The target was a DUF3303 domain-containing protein from Cytophagales, possibly a single domain of it, and the binder was a 73-residue minibinder.

Target sequence: MESADETRRTLTAFNQLPPPAQLTCVWEQGYYLAARPDGAAGLVRIYQVGAFFVEIHFPASSDFVVLRAFRDPMHLQPYLDQIDIQSSLGD

Starting binder: MLEEVKKNPAAWFLYKKVRRKLPDFSEEQVVEATYEAFRKAGYLGPSQSDRFYSFAQIAYLLYEIVKYLKENQ

Here is the predicted structure of the unmutated complex.
């Protein structure tokens, strides 16, 4: 079963899609994970699309925009910061 | 153990996060906890350094690291 190379080609293919097709792909195939604030009145939502993540900016008064698509977990930091690991320690 | 943790970007990311969030644990304690969490899950080795880790997998590994630290303090 090809995994890592096939996954990389899928992310590459996503990045070649025009913006409306990228949004359609996320709406049809994405699994919503979390959100974070983005400035005054907007937010960013992160979705898993197969074997990569997509962040979409939801501004207060304009169209949605794909911010980035990525596989590197280092970009998950803001969403992991929402997890209270001190509660996981039981106090 | 440190070299295996450094070679895996997900492990190194979680190691740094735990060091920052739980500063009372030593480098050696957090290295061991991170290493053991990844070892038990089968995520050590060259093929695991380039794999995709889902959000659920990262959160699970973070939980396992913290659990290990709690159980071995």
């Amino acid at each position: 079963m090809e995994s890592a190379d096939e996954t990389r080609r899928t992310l590459t293919a996503f990045n070649q899609l025009p913006p409306p097709a990228q949004l359609t792909c996320v709406w049809e195939q994405g699994y919503y994970l979390a959100a974070r604030p983005d400035g005054a009145a907007g937010l960013v939502r992160i979705y898993q699309v197969g074997a990569f993540f997509v962040e979409i900016h939801f501004p207060a008064s304009s169209d949605f925009v794909v911010l980035r698509a990525f596989r590197d977990p280092m970009h998950l930091q803001p969403y992991l910061d929402q997890i209270d690991i001190q509660s996981s320690l039981g106090d | 153990m440190l070299e295996e943790v450094k070679k895996n970007p997900a492990a190194w990311f979680l190691y740094k996060k735990v060091r920052r969030k739980l500063p009372d644990f030593s480098e050696e304690q957090v290295v061991e906890a991170t290493y053991e969490a990844f070892r038990k899950a089968g995520y050590l080795g060259p093929s695991q350094s380039d794999r995709f880790y889902s959000f659920a997998q990262i959160a699970y590994l973070l939980y396992e690291i913290v659990k290990y630290l709690k159980e071995n303090q």

The site combined the target's strand residues L33, Q48, F52 and F53 with a largely helical stretch from R71 to L89, where hydrophobic side chains such as L76, L80 and I85 lay among polar ones such as Q77 and D81.

All complexes here were modeled, and all binding outcomes were predictions rather than measurements. Each step mutated the template, meaning the best design so far, and only an improvement replaced it.

## Step 1: Position 20

R to K at position 20 left predicted binding level with the template. In binder helix 2, the arginine had only grazed target Q77 and D81, and the lysine made no lasting contact. Binder K17 lost its hydrogen bond to Q77 at no evident cost.

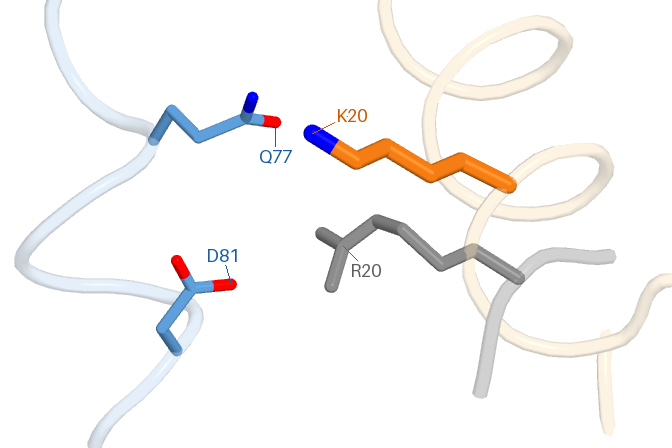
R to K at position 20 near target Q77 and D81, with the old side chain gray, the new one orange and target residues blue. Only one of the repeated predictions is pictured each time, with dashes for its possible hydrogen bonds; some don't hold up in repeat predictions, and the text doesn't count them.

## Step 2: Positions 9 and 24

Adding P to K at position 9 and D to Q at position 24 was predicted to tighten binding. Neither old residue had held a contact. K9, in helix 2, now brushed target D72 and P73, while loop residue Q24 brushed Q86 and L89. A more positive binder may have suited this acidic stretch, but neither mutation was tested alone. Both entered the template.

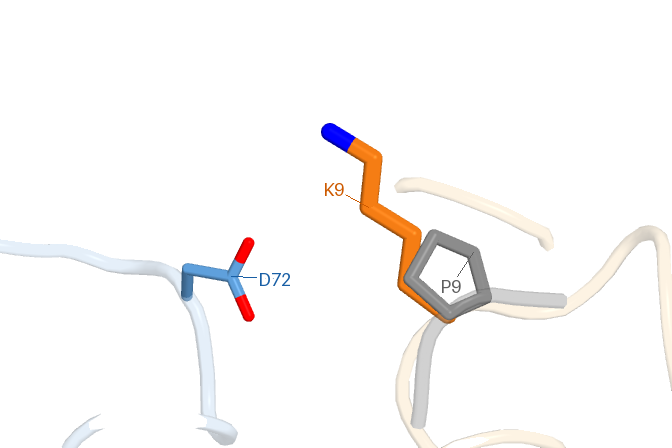
P to K at position 9, with target D72.

## Step 3: Positions 13 and 21

The binder bearing F to S at position 13 and K to W at position 21 was expected to stick worse than the template. In helix 2, F13 had covered target P73, M74, Q77 and L80, whereas serine only hydrogen-bonded to Q77. W21 lay against D81 and I85 but lacked the lysine's salt bridge to D81. Either loss could have mattered.

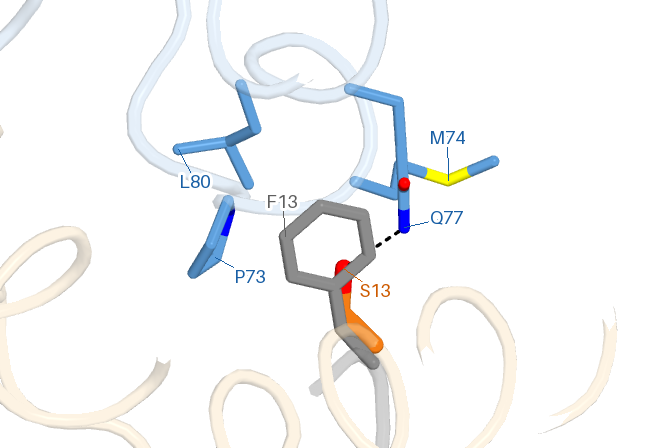
F to S at position 13, with target P73, M74, Q77 and L80.

## Step 4: Positions 51 and 66

After R to W at position 51 and V to N at position 66, the binder was predicted to bind far more loosely. Loop residue R51 had skimmed target R71, and V66 in helix 4 had rested against I85 and L89. The variant could not be placed reliably, leaving the cause unclear.

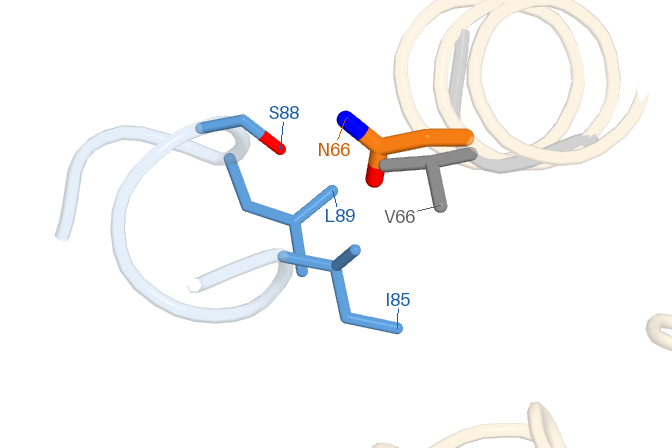
V to N at position 66, with the variant laid onto the template's pose beside target I85, S88 and L89.

## Step 5: Position 52

F to N at position 52 brought predicted binding down. The binder's loop phenylalanine had nestled among target Q48, A51, F52, F53 and R71. The new pose was uncertain, but a small amide probably could not fill the ring's place.

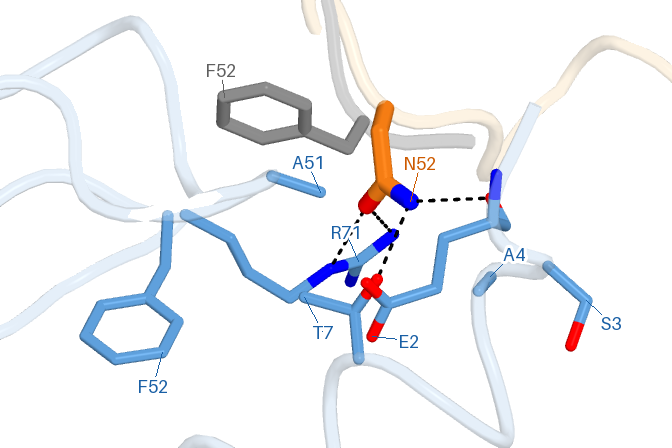
F to N at position 52, with target E2, S3, A4, T7, A51, F52 and R71.

## Step 6: Positions 52 and 55

Adding F to D at position 52 and F to Y at position 55 was expected to weaken binding greatly. Binder F55, in helix 4, had met target L33, L76, Y79 and L80. No dependable pose emerged, though a charge and a hydroxyl plausibly suited these largely hydrophobic patches poorly.

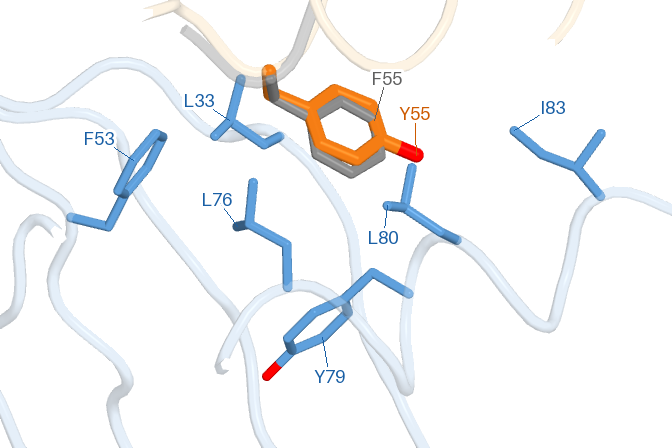
F to Y at position 55, with target L33, F53, L76, Y79, L80 and I83.

## Step 7: Positions 13 and 51

The binder bearing F to Y at position 13 and R to E at position 51 was predicted to stick far worse than the template. One mutation added a hydroxyl to the ring covering target P73 and L80, and the other reversed a charge near R71. With the pose unresolved, contacts could not explain the drop.

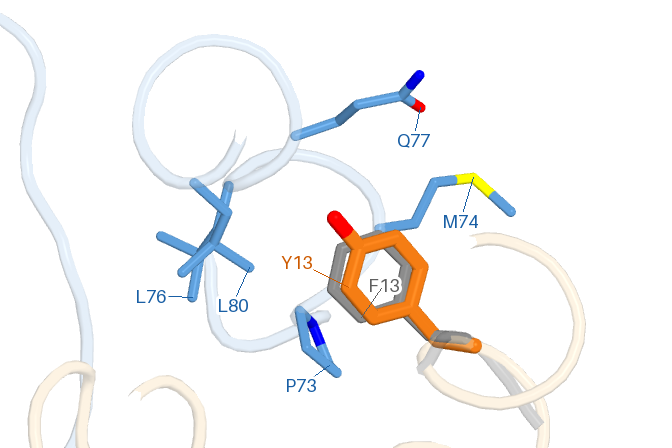
F to Y at position 13, with target P73, M74, L76, Q77 and L80.

## Step 8: Position 20

After R to H at position 20, the binder was expected to bind as before. A hydrogen bond from R20 to target Q77 disappeared, as did binder F25's contact with L89, suggesting that neither was essential.

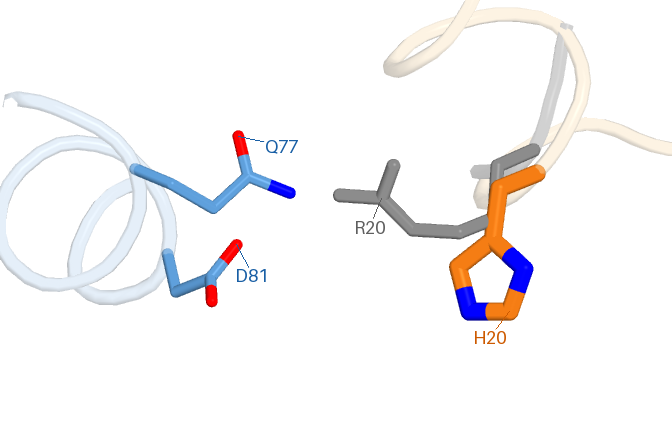
R to H at position 20, with target Q77 and D81.

## Step 9: Positions 10 and 54

A to T at position 10 and S to N at position 54 left computed binding flat. Both binder positions stayed at the fringe, 10 near target P73 and 54 near Q48 and F53, which may explain the tolerance. Binder I58 lost contact with P73 and L76 without apparent penalty.

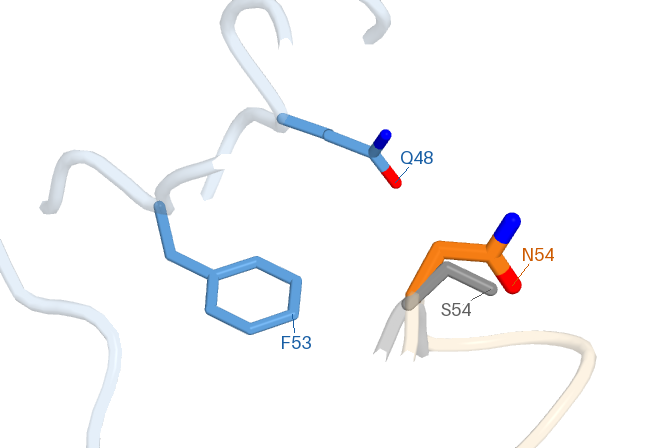
S to N at position 54, with target Q48 and F53.

## Step 10: Position 66

Adding V to Q at position 66 made no appreciable difference to predicted binding. The glutamine gave up the valine's contacts with target I85 and L89, so losing those alone probably did not explain step 4.

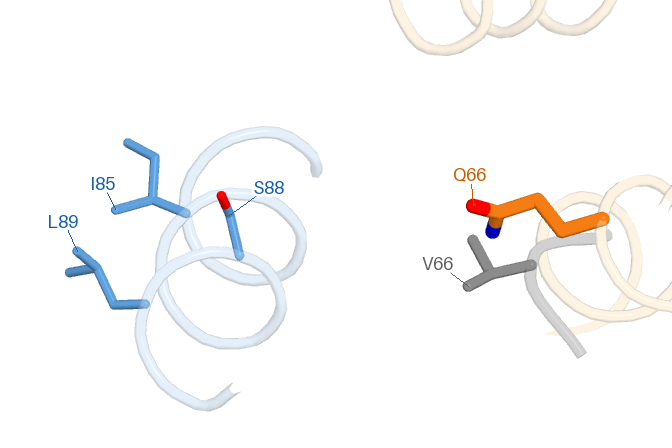
V to Q at position 66, with target I85, S88 and L89.

## Step 11: Positions 13 and 25

The binder bearing F to H at position 13 and F to I at position 25 was expected to stick less well than the template. Histidine offered a smaller, more polar ring to the patch around target M74 and L80, while isoleucine replaced a loop ring that had leaned on L89. The model gave no trustworthy placement, and either mutation could have been responsible.

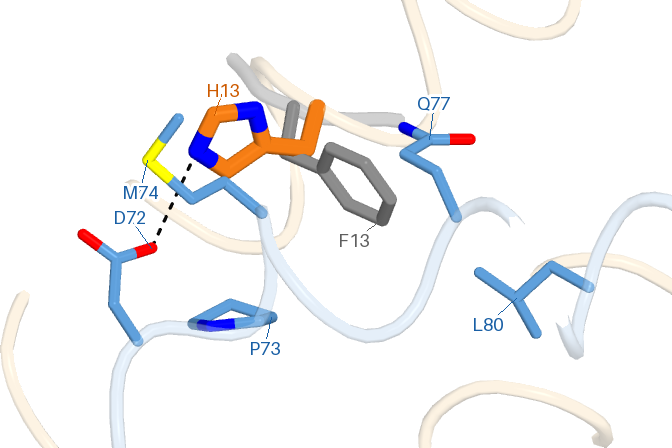
F to H at position 13, with target D72, P73, M74, Q77 and L80.

## Step 12: Position 59

After A to V at position 59, the binder was predicted to bind more tightly. The alanine in helix 4 had made no stable contact, but valine reached target I83, probably burying more hydrophobic surface. Binder Y63 also met I83, and K70 gained a hydrogen bond to the backbone of L89. V59 joined the template.

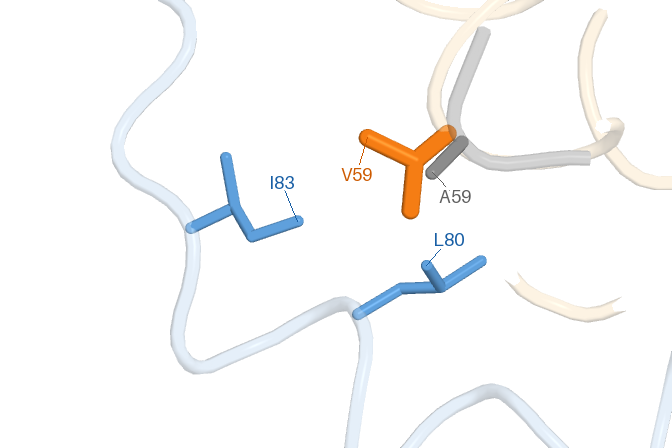
A to V at position 59, with target L80 and I83.

## Step 13: Positions 24 and 52

Q to M at position 24 and F to Y at position 52 sent predicted binding sharply down. Binder Q24 had only grazed target L89, whereas binder F52 had fitted closely against A51, F53 and their neighbors. That made the added hydroxyl a plausible cause, though it was not isolated and the pose was unreliable.

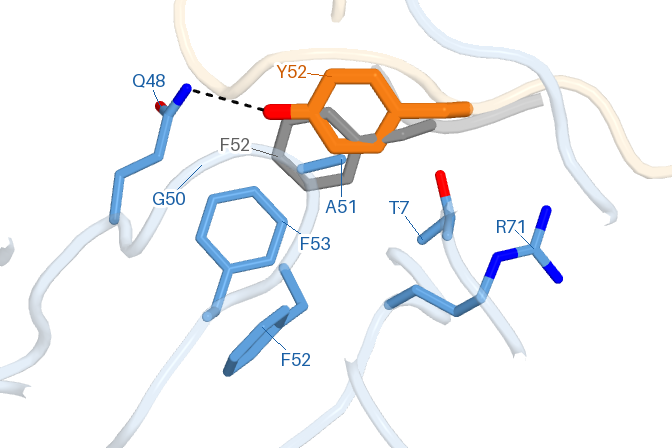
F to Y at position 52, with target T7, Q48, G50, A51, F52, F53 and R71.

## Step 14: Positions 17 and 63

Adding K to H at position 17 and Y to W at position 63 was expected to strengthen binding. In helix 2, H17 stayed against target L80 and traded a salt bridge with D81 for close packing. In helix 4, the larger W63 kept I83 and S88 and also reached I85, perhaps covering that hydrophobic patch better. Binder K70's hydrogen bond shifted from the backbone of L89 to that of S88. The pair shared the credit and entered the template.

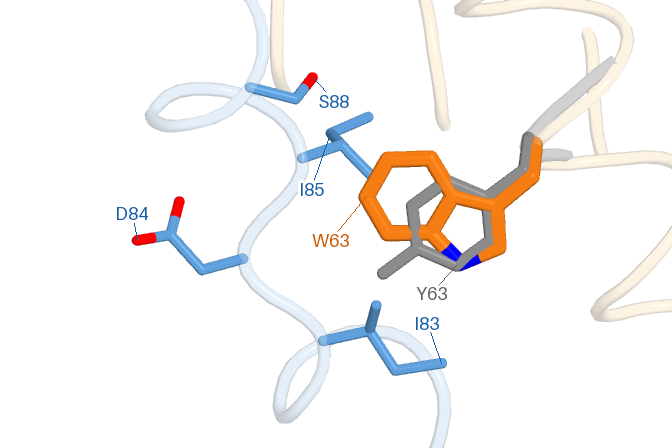
Y to W at position 63, with target I83, D84, I85 and S88.

## Step 15: Positions 20 and 52

The binder bearing R to E at position 20 and F to D at position 52 was predicted to stick worse than the template. E20 lost the arginine's salt bridge to target D81. D52 formed one with R71 and hydrogen-bonded to T7, but these apparently did not make up for the lost aromatic packing.

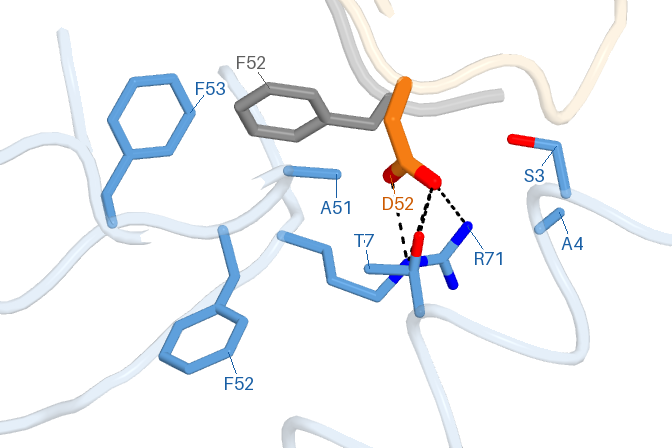
F to D at position 52, with target S3, A4, T7, A51, F52, F53 and R71.

## Step 16: Position 55

After F to L at position 55, the binder was expected to bind about as well as before. Leucine retained target L33 and L76 while losing F53, Y79 and L80, suggesting that a smaller hydrophobic side chain sufficed. The template kept F55.

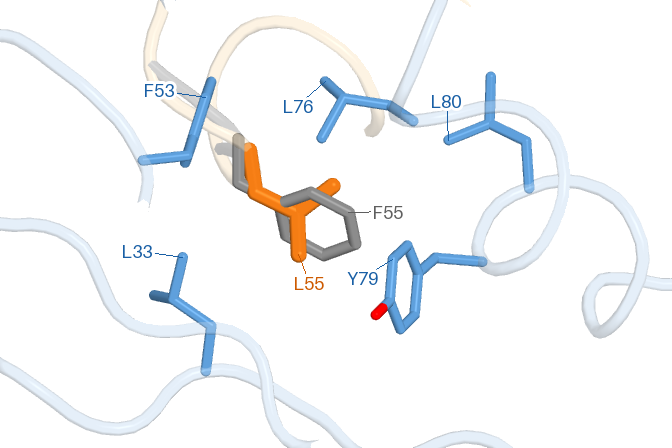
F to L at position 55, with target L33, F53, L76, Y79 and L80.

## Step 17: Positions 52 and 55

F to Y at position 52 and F to M at position 55 lowered predicted binding greatly. Y52 hydrogen-bonded to target Q48 and kept A51 and F53, but lost target F52 and R71. M55 met L33, I46, L76 and Y79. Since leucine had been tolerated at 55, the tyrosine seemed the likelier cause, though unproven.

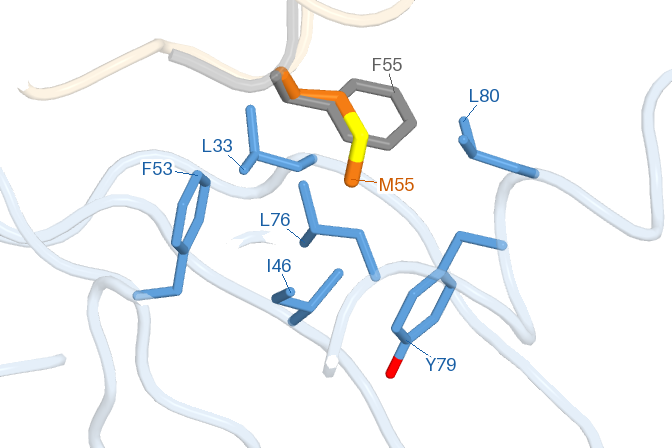
F to M at position 55, with target L33, I46, F53, L76, Y79 and L80.

## Step 18: Positions 13 and 63

Adding F to K at position 13 and W to V at position 63 was predicted to weaken binding. K13 hydrogen-bonded to target Q77 but lost L76 and L80, and V63 no longer reached I83, I85 or S88. The lost packing presumably outweighed a new salt bridge between binder K9 and target D72.

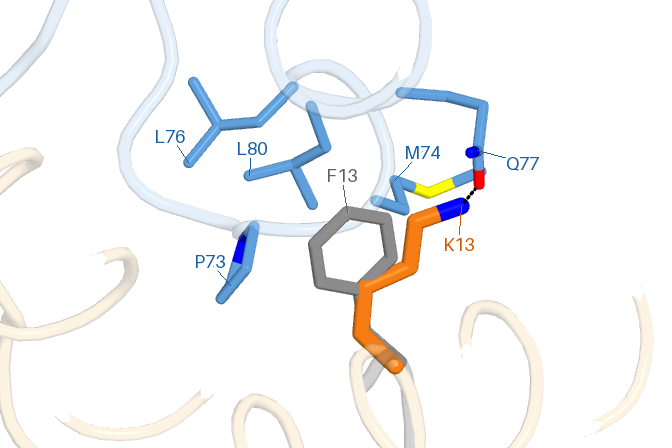
F to K at position 13, with target P73, M74, L76, Q77 and L80.

## What the predictions favored

The best design came from step 14. It carried K9, H17, Q24, V59 and W63, and its predicted binding was far better than that of the start.

Final binder: MLEEVKKNKAAWFLYKHVRRKLPQFSEEQVVEATYEAFRKAGYLGPSQSDRFYSFAQIVYLLWEIVKYLKENQ

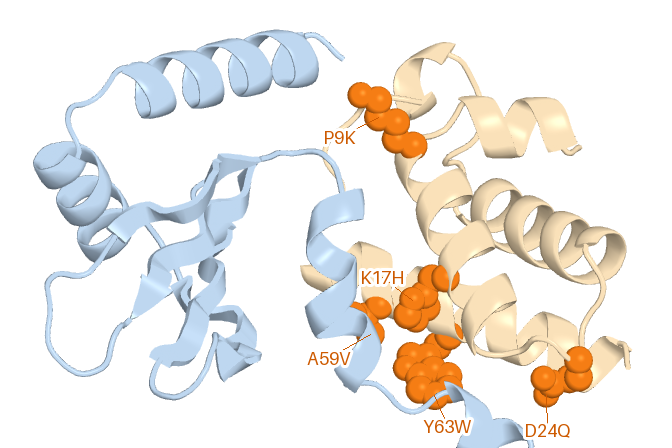
The final complex, with the target pale blue, the binder pale orange and side chains that differ from the start as orange spheres.

The predictions favored phenylalanine at binder position 13, against target P73, M74, L76 and L80, and at binder position 52, between target Q48, F53 and R71. Along helix 4, they favored phenylalanine or leucine at 55, valine at 59 to reach target I83, and tryptophan at 63, introduced together with H17, over I83 and I85.

Polar contacts surrounded this hydrophobic center: binder R20 and K21 paired with target D81, binder D50 paired with R8, and binder Q24 hydrogen-bonded to Q86. Positions 10, 20, 54 and 66 tolerated some polar replacements.

The main thing to avoid was replacing binder F13 or F52, even with tyrosine. Every such variant fared worse, although most carried a second mutation, and new hydrogen bonds or salt bridges never restored their predicted binding.